The target is the regulatory protein RecX from Eubacteriales, or possibly one domain of it. The binding site spans several helices and adjoining loops, where exposed hydrophobic side chains lie among charged ones, many of them arginines.

Target sequence: MDYRYRRQRKASQSQDSREQETPESRLRRAKLKALRLLERSDRTESQLTDRLLRAGFEQEEAAAAVEYVKSFGYLDDERFVRNYLENGCGKKSRSLLAQELRYRAGASEELIQKVCGELEPADEKEMIRDFLEKKGYDRESCDEKQKRRLMSALLRRGFRTGDILSVMGEDIQDTP

We begin with this 64-residue minibinder: MKDLSGYKSLEKLKELLEFFLEEYLAEEEMYAGPGNDNDPDYREMKNFFEGGREALEEALERLQ

The structures and binding effects that follow are all computed estimates, which only experiments could confirm. Each mutant is made from the best design so far, called the parent, and compared with it.

Q: Is E44K predicted to damage binding to RecX?

A: It is, and severely. In the parent, E44 on binder helix 2 makes a backbone hydrogen bond with target Q99, and both packs against and hydrogen-bonds to target Y103. The mutant cannot be placed reliably on the target. Reversing the charge may be costly so near target R104. We keep E44.

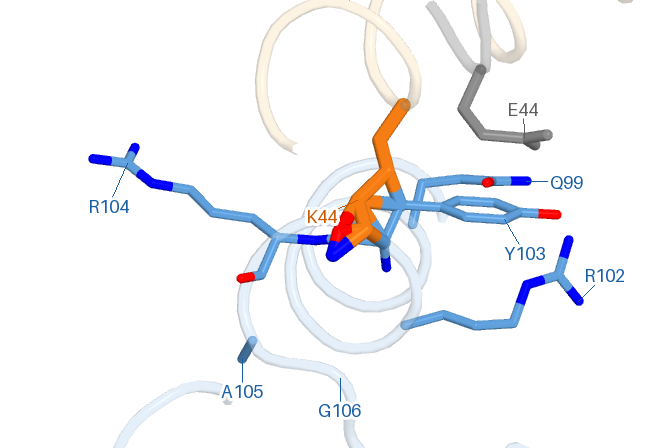
E44K is shown with the old side chain in gray, the new one in orange, and target residues including Q99, Y103 and R104 in blue. These views use one predicted model apiece and draw its polar contacts as dashes; the text goes by what most predictions agree on, which may be fewer bonds.

Q: Does predicted binding survive L16F intact?

A: No, it weakens sharply. L16, on binder helix 1, rests against target L165, and with phenylalanine there no dependable complex emerges. This parent may have trouble accommodating the larger ring, though the contacts do not establish a cause.

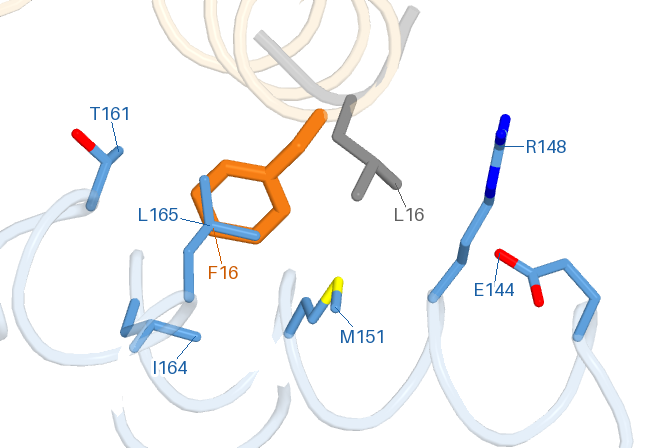
L16F is overlaid on the parent's pose, near target M151, I164 and L165.

Q: If the binder carried D41F, would we expect stronger binding?

A: Yes, it is predicted to strengthen. D41 on helix 2 only grazes target Y103 and R104, whereas phenylalanine packs against both, as well as Q99 and E100. The ring probably covers surface that the short aspartate leaves bare. Elsewhere, binder D39 gains a salt bridge to target R104, binder Y24 a hydrogen bond to target T161, and binder L16 a contact with target I172, while binder F48 leaves target L96 and G158. D41F is carried forward.

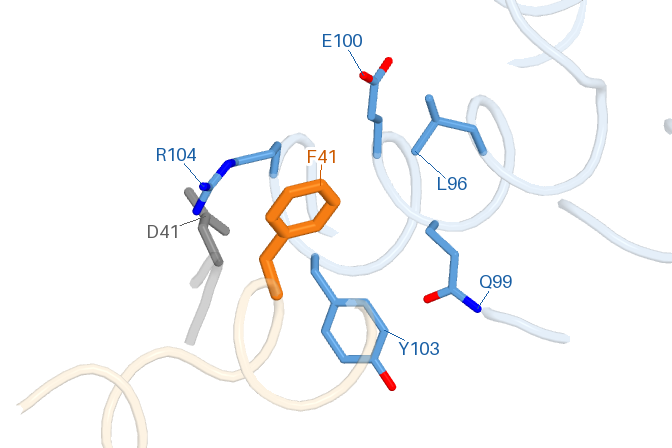
D41F is shown with target Q99, E100, Y103 and R104.

Q: Does the A55E mutant show higher computed affinity than its parent?

A: Yes, it does. Alanine at this helix 2 position has no lasting contact with RecX, but glutamate forms a salt bridge with target R160, a plausible source of the gain. Binder E23 also picks up packing against target S152, and binder F48 returns to target G158. The parent is now D41F+A55E.

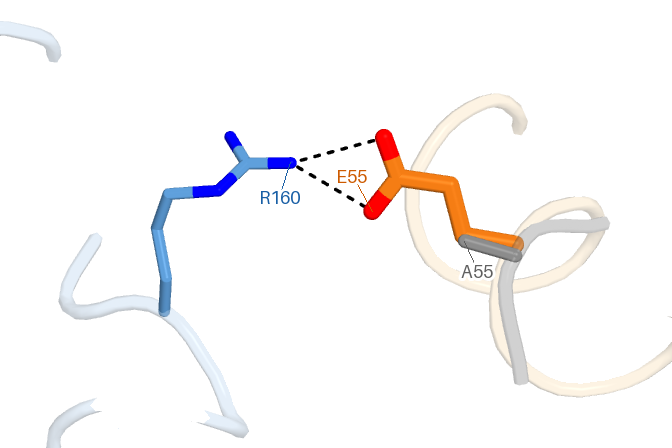
A55E is shown with target R160.

Q: Suppose we are deciding whether to order F20Y. Is it predicted to bind better or worse than the parent?

A: Worse. F20 on helix 1 sits among target M151, L155, T161, I164 and L165. Tyrosine keeps these neighbours and adds a hydrogen bond to the M151 backbone, and binder F19 also reaches M151. However, binder E23 loses its packing with target S152 and L155, as does binder E27 with target R156. Fitting a hydroxyl into this largely hydrophobic patch seems to cost more than the hydrogen bond repays.

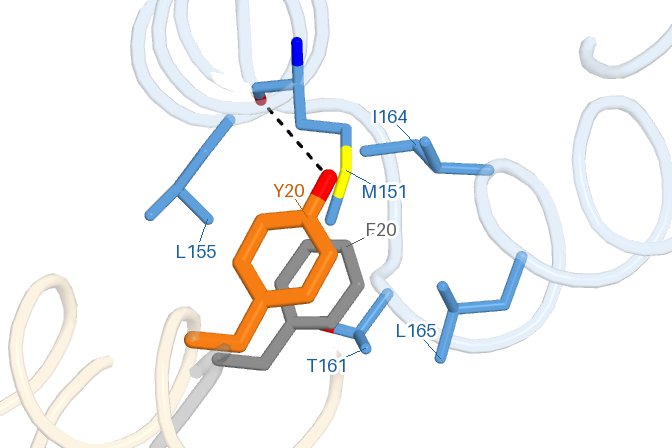
F20Y appears among target M151, L155, T161, I164 and L165.

Q: Should we expect P40W to harm binding?

A: Yes, predicted binding suffers greatly. P40, early in helix 2, lies against target Y103, and the mutant has no trustworthy bound arrangement. Tryptophan may be too bulky here, or the proline may help shape the beginning of the helix.

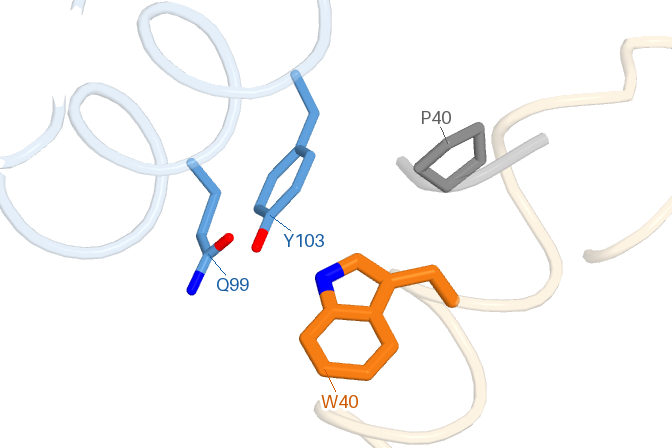
P40W is laid onto the parent's pose beside target Q99 and Y103.

Q: Does modelled binding hold up under Y24I?

A: Yes, it is about unchanged. Isoleucine preserves this helix 1 position's packing against target L155 but gives up the hydrogen bond to target T161, which suggests that bond is dispensable. Binder F20 and E23 lose contact with L155, perhaps offset by binder F41 reaching target L96 and binder K12 moving away from the like charge of target R148. With no gain, Y24 stays.

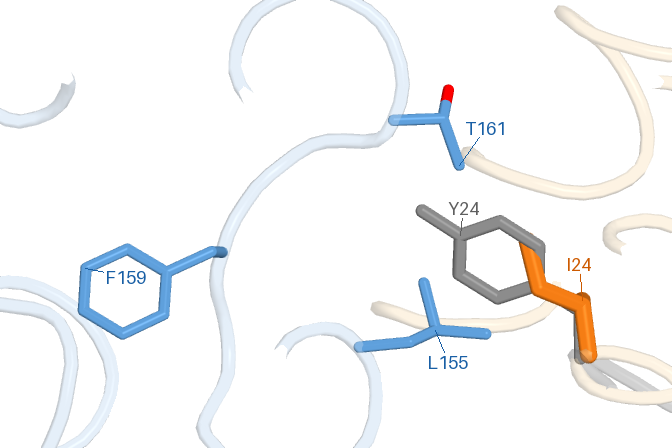
Y24I is shown with target L155, F159 and T161.

Q: Would E44D make predicted binding stronger?

A: No, it weakens instead. In this parent, binder E44 packs against target Y103. Aspartate retains that contact and hydrogen-bonds to target Q99, so the contacts alone do not explain the loss. Since the charge is unchanged, glutamate's extra reach probably matters.

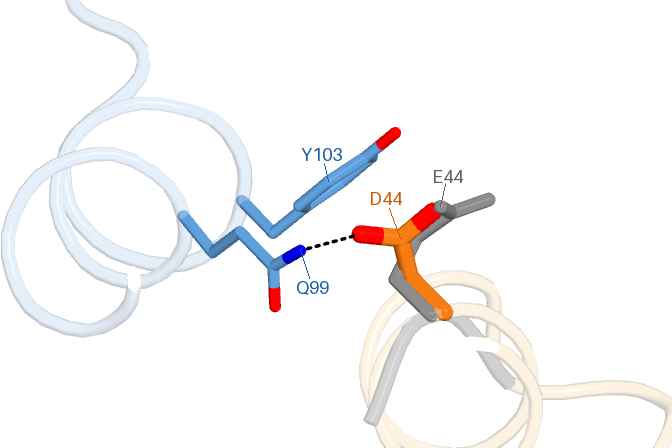
E44D appears beside target Q99 and Y103.

Q: Is the computed affinity of F19D enhanced over the parent's?

A: No, it is greatly diminished. F19 on helix 1 packs against target R148. An aspartate might seem a natural partner for arginine, yet the mutant yields no convincing complex. A broad ring lying along the arginine side chain may supply something that a short carboxylate cannot.

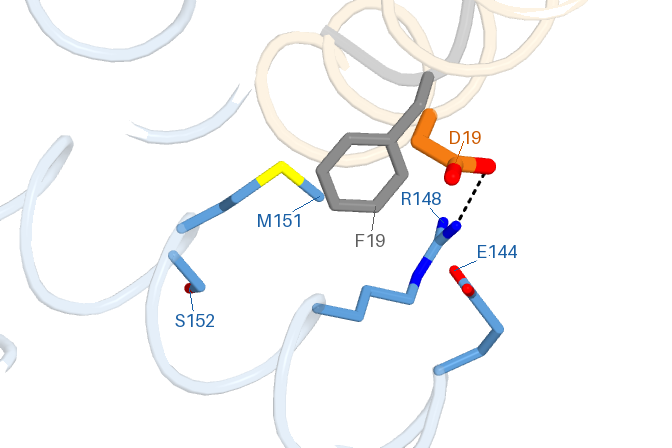
F19D is shown with target E144, R148, M151 and S152.

Q: If we ordered S9A, should we expect better or worse binding?

A: Much worse, by the prediction. S9 lies in a binder loop and only brushes target D174, yet the mutant's position on RecX is uncertain. So faint a contact does not explain the result. The serine hydroxyl might help organize the binder's own loop.

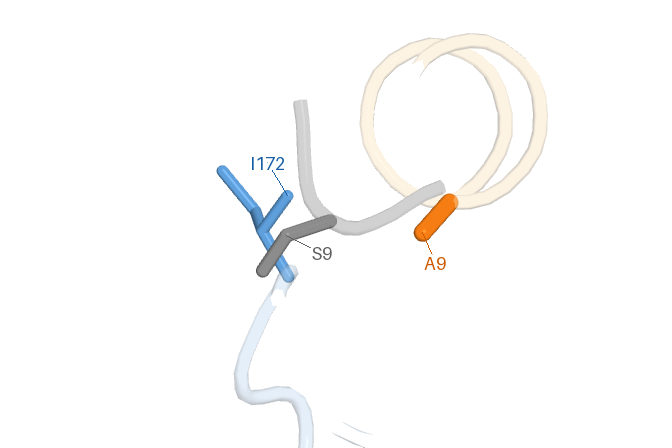
S9A is shown with target I172.

Q: Does E23H damage the modelled binding?

A: It does, badly. E23 on helix 1 hydrogen-bonds to target S152 and packs against S152 and L155. With histidine, no reliable binding geometry is found. Its stiffer, mostly neutral ring may fail to reproduce the hydrogen bond, and it removes a negative charge from an arginine-rich neighbourhood.

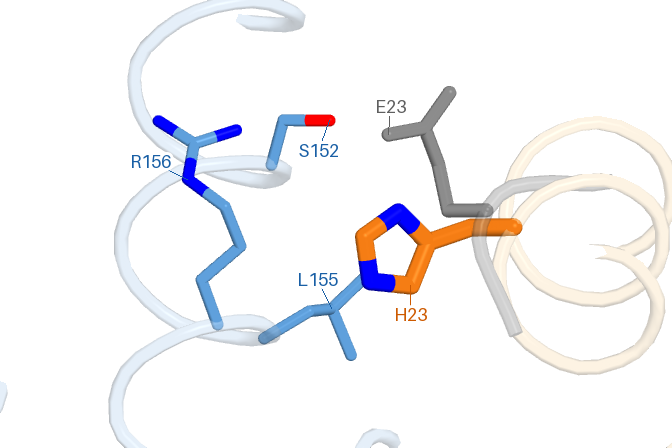
E23H appears with target S152, L155 and R156.

Q: Is binding predicted to come through G52F intact?

A: Yes, and it improves. Glycine on helix 2 makes no consistent target contact, while phenylalanine packs against target R160. Nearby, binder F48 gains contact with target L96 and Q99. The ring likely fills vacant space along the arginine, and replacing glycine may also steady the helix. The parent becomes D41F+G52F+A55E.

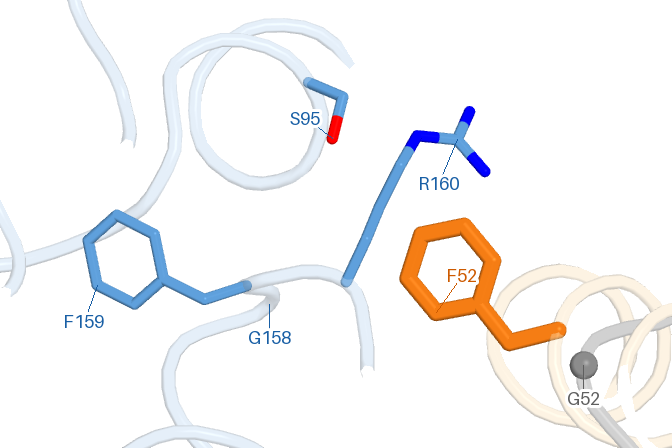
G52F is shown with target S95, G158, F159 and R160.

Q: With F19W in place, would computed binding get stronger?

A: No, it stays about the same. Tryptophan maintains the packing against target R148 and extends to M151 and S152, but binder E23 stops packing against target S152 and L155. These changes may cancel. Taken with F19D, this suggests that an aromatic face suits the position and that extra size adds little. We keep F19.

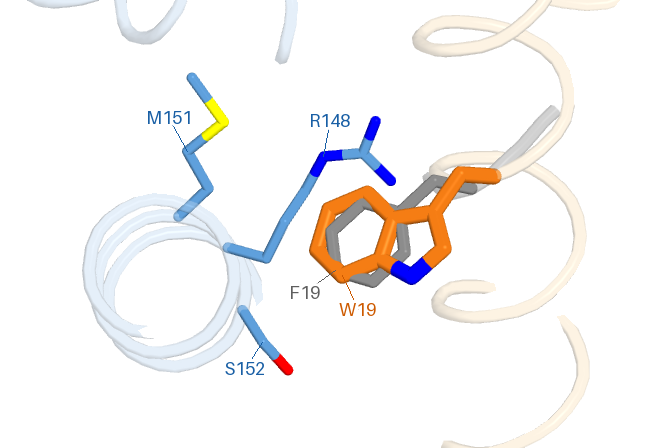
F19W appears beside target R148, M151 and S152.

Q: Does L17E raise predicted affinity above the parent's?

A: No, it falls steeply. L17 on helix 1 has only glancing contact with target T161 and L165, and the mutant settles into no clear bound position. The leucine may support the binder's own core, where burying a charge would be expensive.

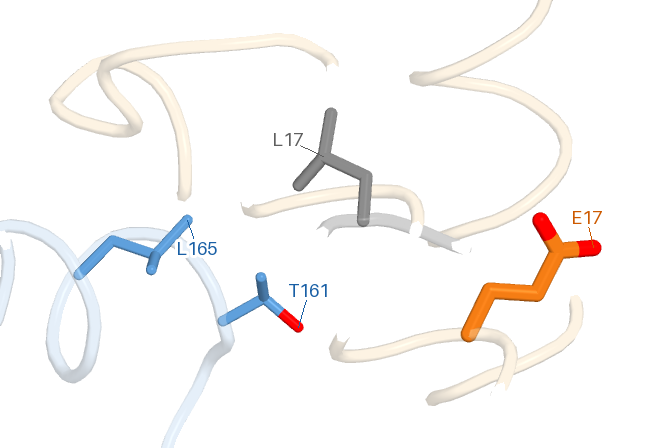
L17E is superimposed on the parent's pose near target T161 and L165.

Q: Say we are considering an order for F49L. Is its expected binding better or worse than the parent's?

A: Far worse. F49 on helix 2 packs against target L155 and R156, and the leucine mutant cannot be positioned with any certainty. Hydrophobic character alone appears insufficient here, perhaps because leucine lacks the ring's reach and flat face.

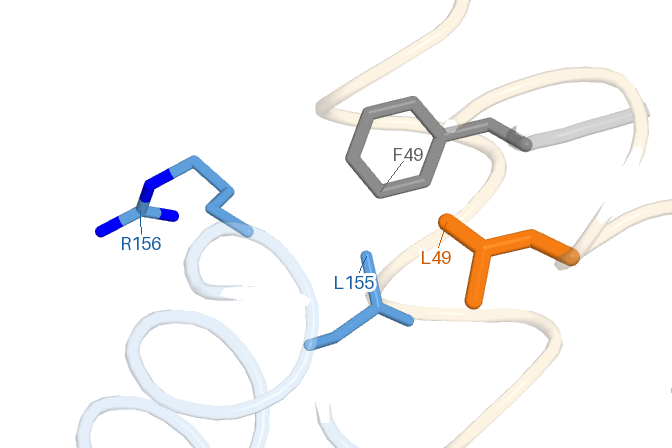
F49L is overlaid on the parent's pose with target L155 and R156.

Q: On the present parent, is L16F predicted to hurt binding?

A: It is not; binding holds about level. Binder L16 touches target L165, and phenylalanine adds target E144, K147 and M151 without a net benefit, so L16 stays. The same mutation does very poorly in the starting design. Perhaps D41F+G52F+A55E together anchor the binder well enough to tolerate it, which shows why a mutation must be judged in its background.

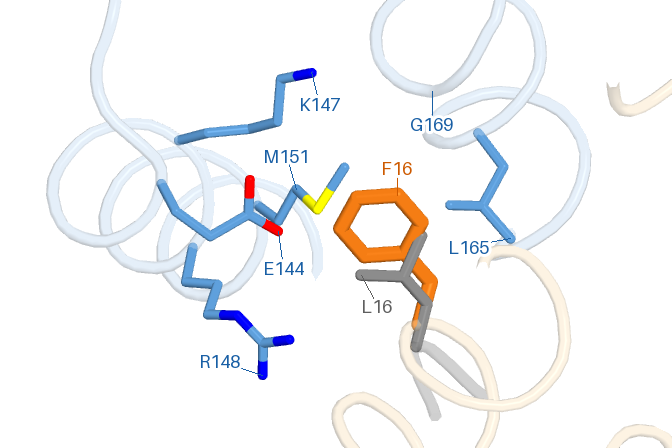
L16F is shown among target E144, K147, M151 and L165.

Q: Does computed binding withstand L56V?

A: Yes, and it improves. L56 on helix 2 scarcely meets target T161, whereas the smaller valine packs against it. The binder's opening loop also engages, with M1 against target T161, L4 against target L165, and D3 in a salt bridge with target K125. Binder F49 loses contact with target L155. Trimming the side chain may let that loop settle closer. L56V joins the parent.

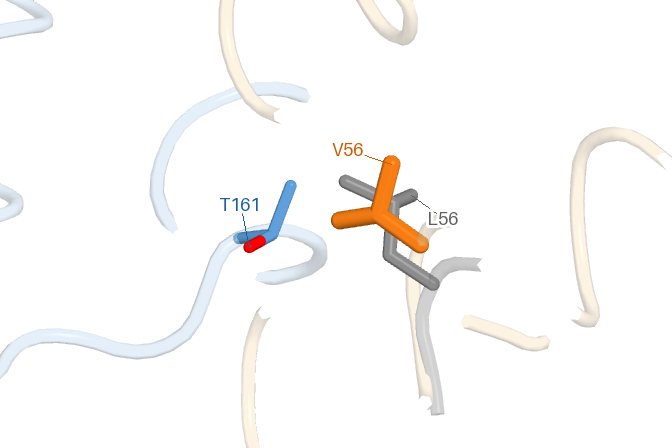
L56V appears beside target T161.

Q: If the binder carried E44W, would modelled binding strengthen?

A: No, it would weaken. Binder E44 has a backbone hydrogen bond with target Q99 and packs against Y103. Tryptophan packs against both and hydrogen-bonds to Q99, and binder P40 gains contact with Y103. But binder F48 loses target S95, L96 and Q99, so the large ring may displace its neighbour. With lysine and aspartate also faring worse, glutamate's combination of length and charge seems the best fit of those tried.

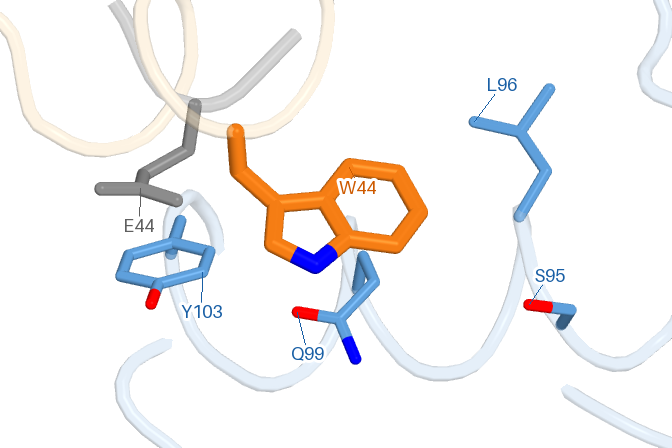
E44W is shown with target S95, L96, Q99 and Y103.

The best design in the series is D41F+G52F+A55E+L56V. It is predicted to bind far better than the start, and its interface is modelled with confidence.

Its sequence is: MKDLSGYKSLEKLKELLEFFLEEYLAEEEMYAGPGNDNDPFYREMKNFFEGFREEVEEALERLQ

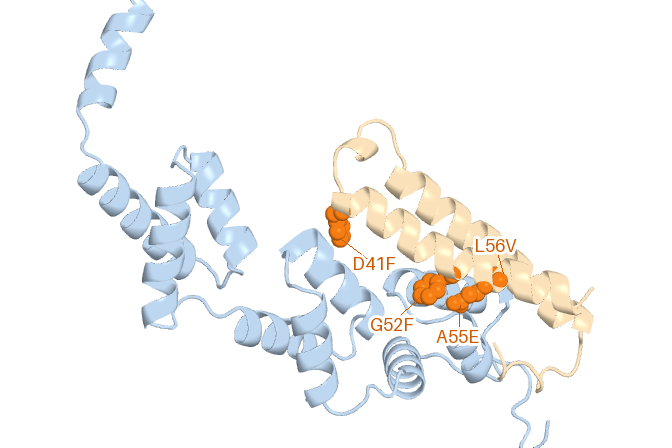
The whole final complex shows RecX in pale blue and the binder in pale orange, with the side chains of D41F+G52F+A55E+L56V as orange spheres.

So what does RecX want from a binder? The predictions favor a hydrophobic centre with acidic side chains around it. On binder helix 1, that means phenylalanine at 20 against the target patch around M151, L155 and L165, an aromatic ring at 19 along target R148, and glutamate at 23 for target S152. Binder position 24 accepts isoleucine as well as tyrosine, while tolerance for a ring at 16 depends on the background.

On helix 2, they favor phenylalanines: at 41 against target Y103 and R104, at 48 against target S95, L96 and Q99, at 49 against target R156, and at 52 against target R160. Notice how often the target's arginines serve as packing surfaces for rings. Valine suits binder position 56, and glutamate suits 44 and 55, although the E55 salt bridge is not among the final model's contacts.

The predictions argue against shrinking the binder's F19 or F49, adding a hydroxyl at 20, or making the replacements tried at 23, 40 and 44. They also urge care with binder S9 and L17, which matter despite hardly touching the target. An added contact is no guarantee of better predicted binding, especially when a neighbouring side chain loses its own.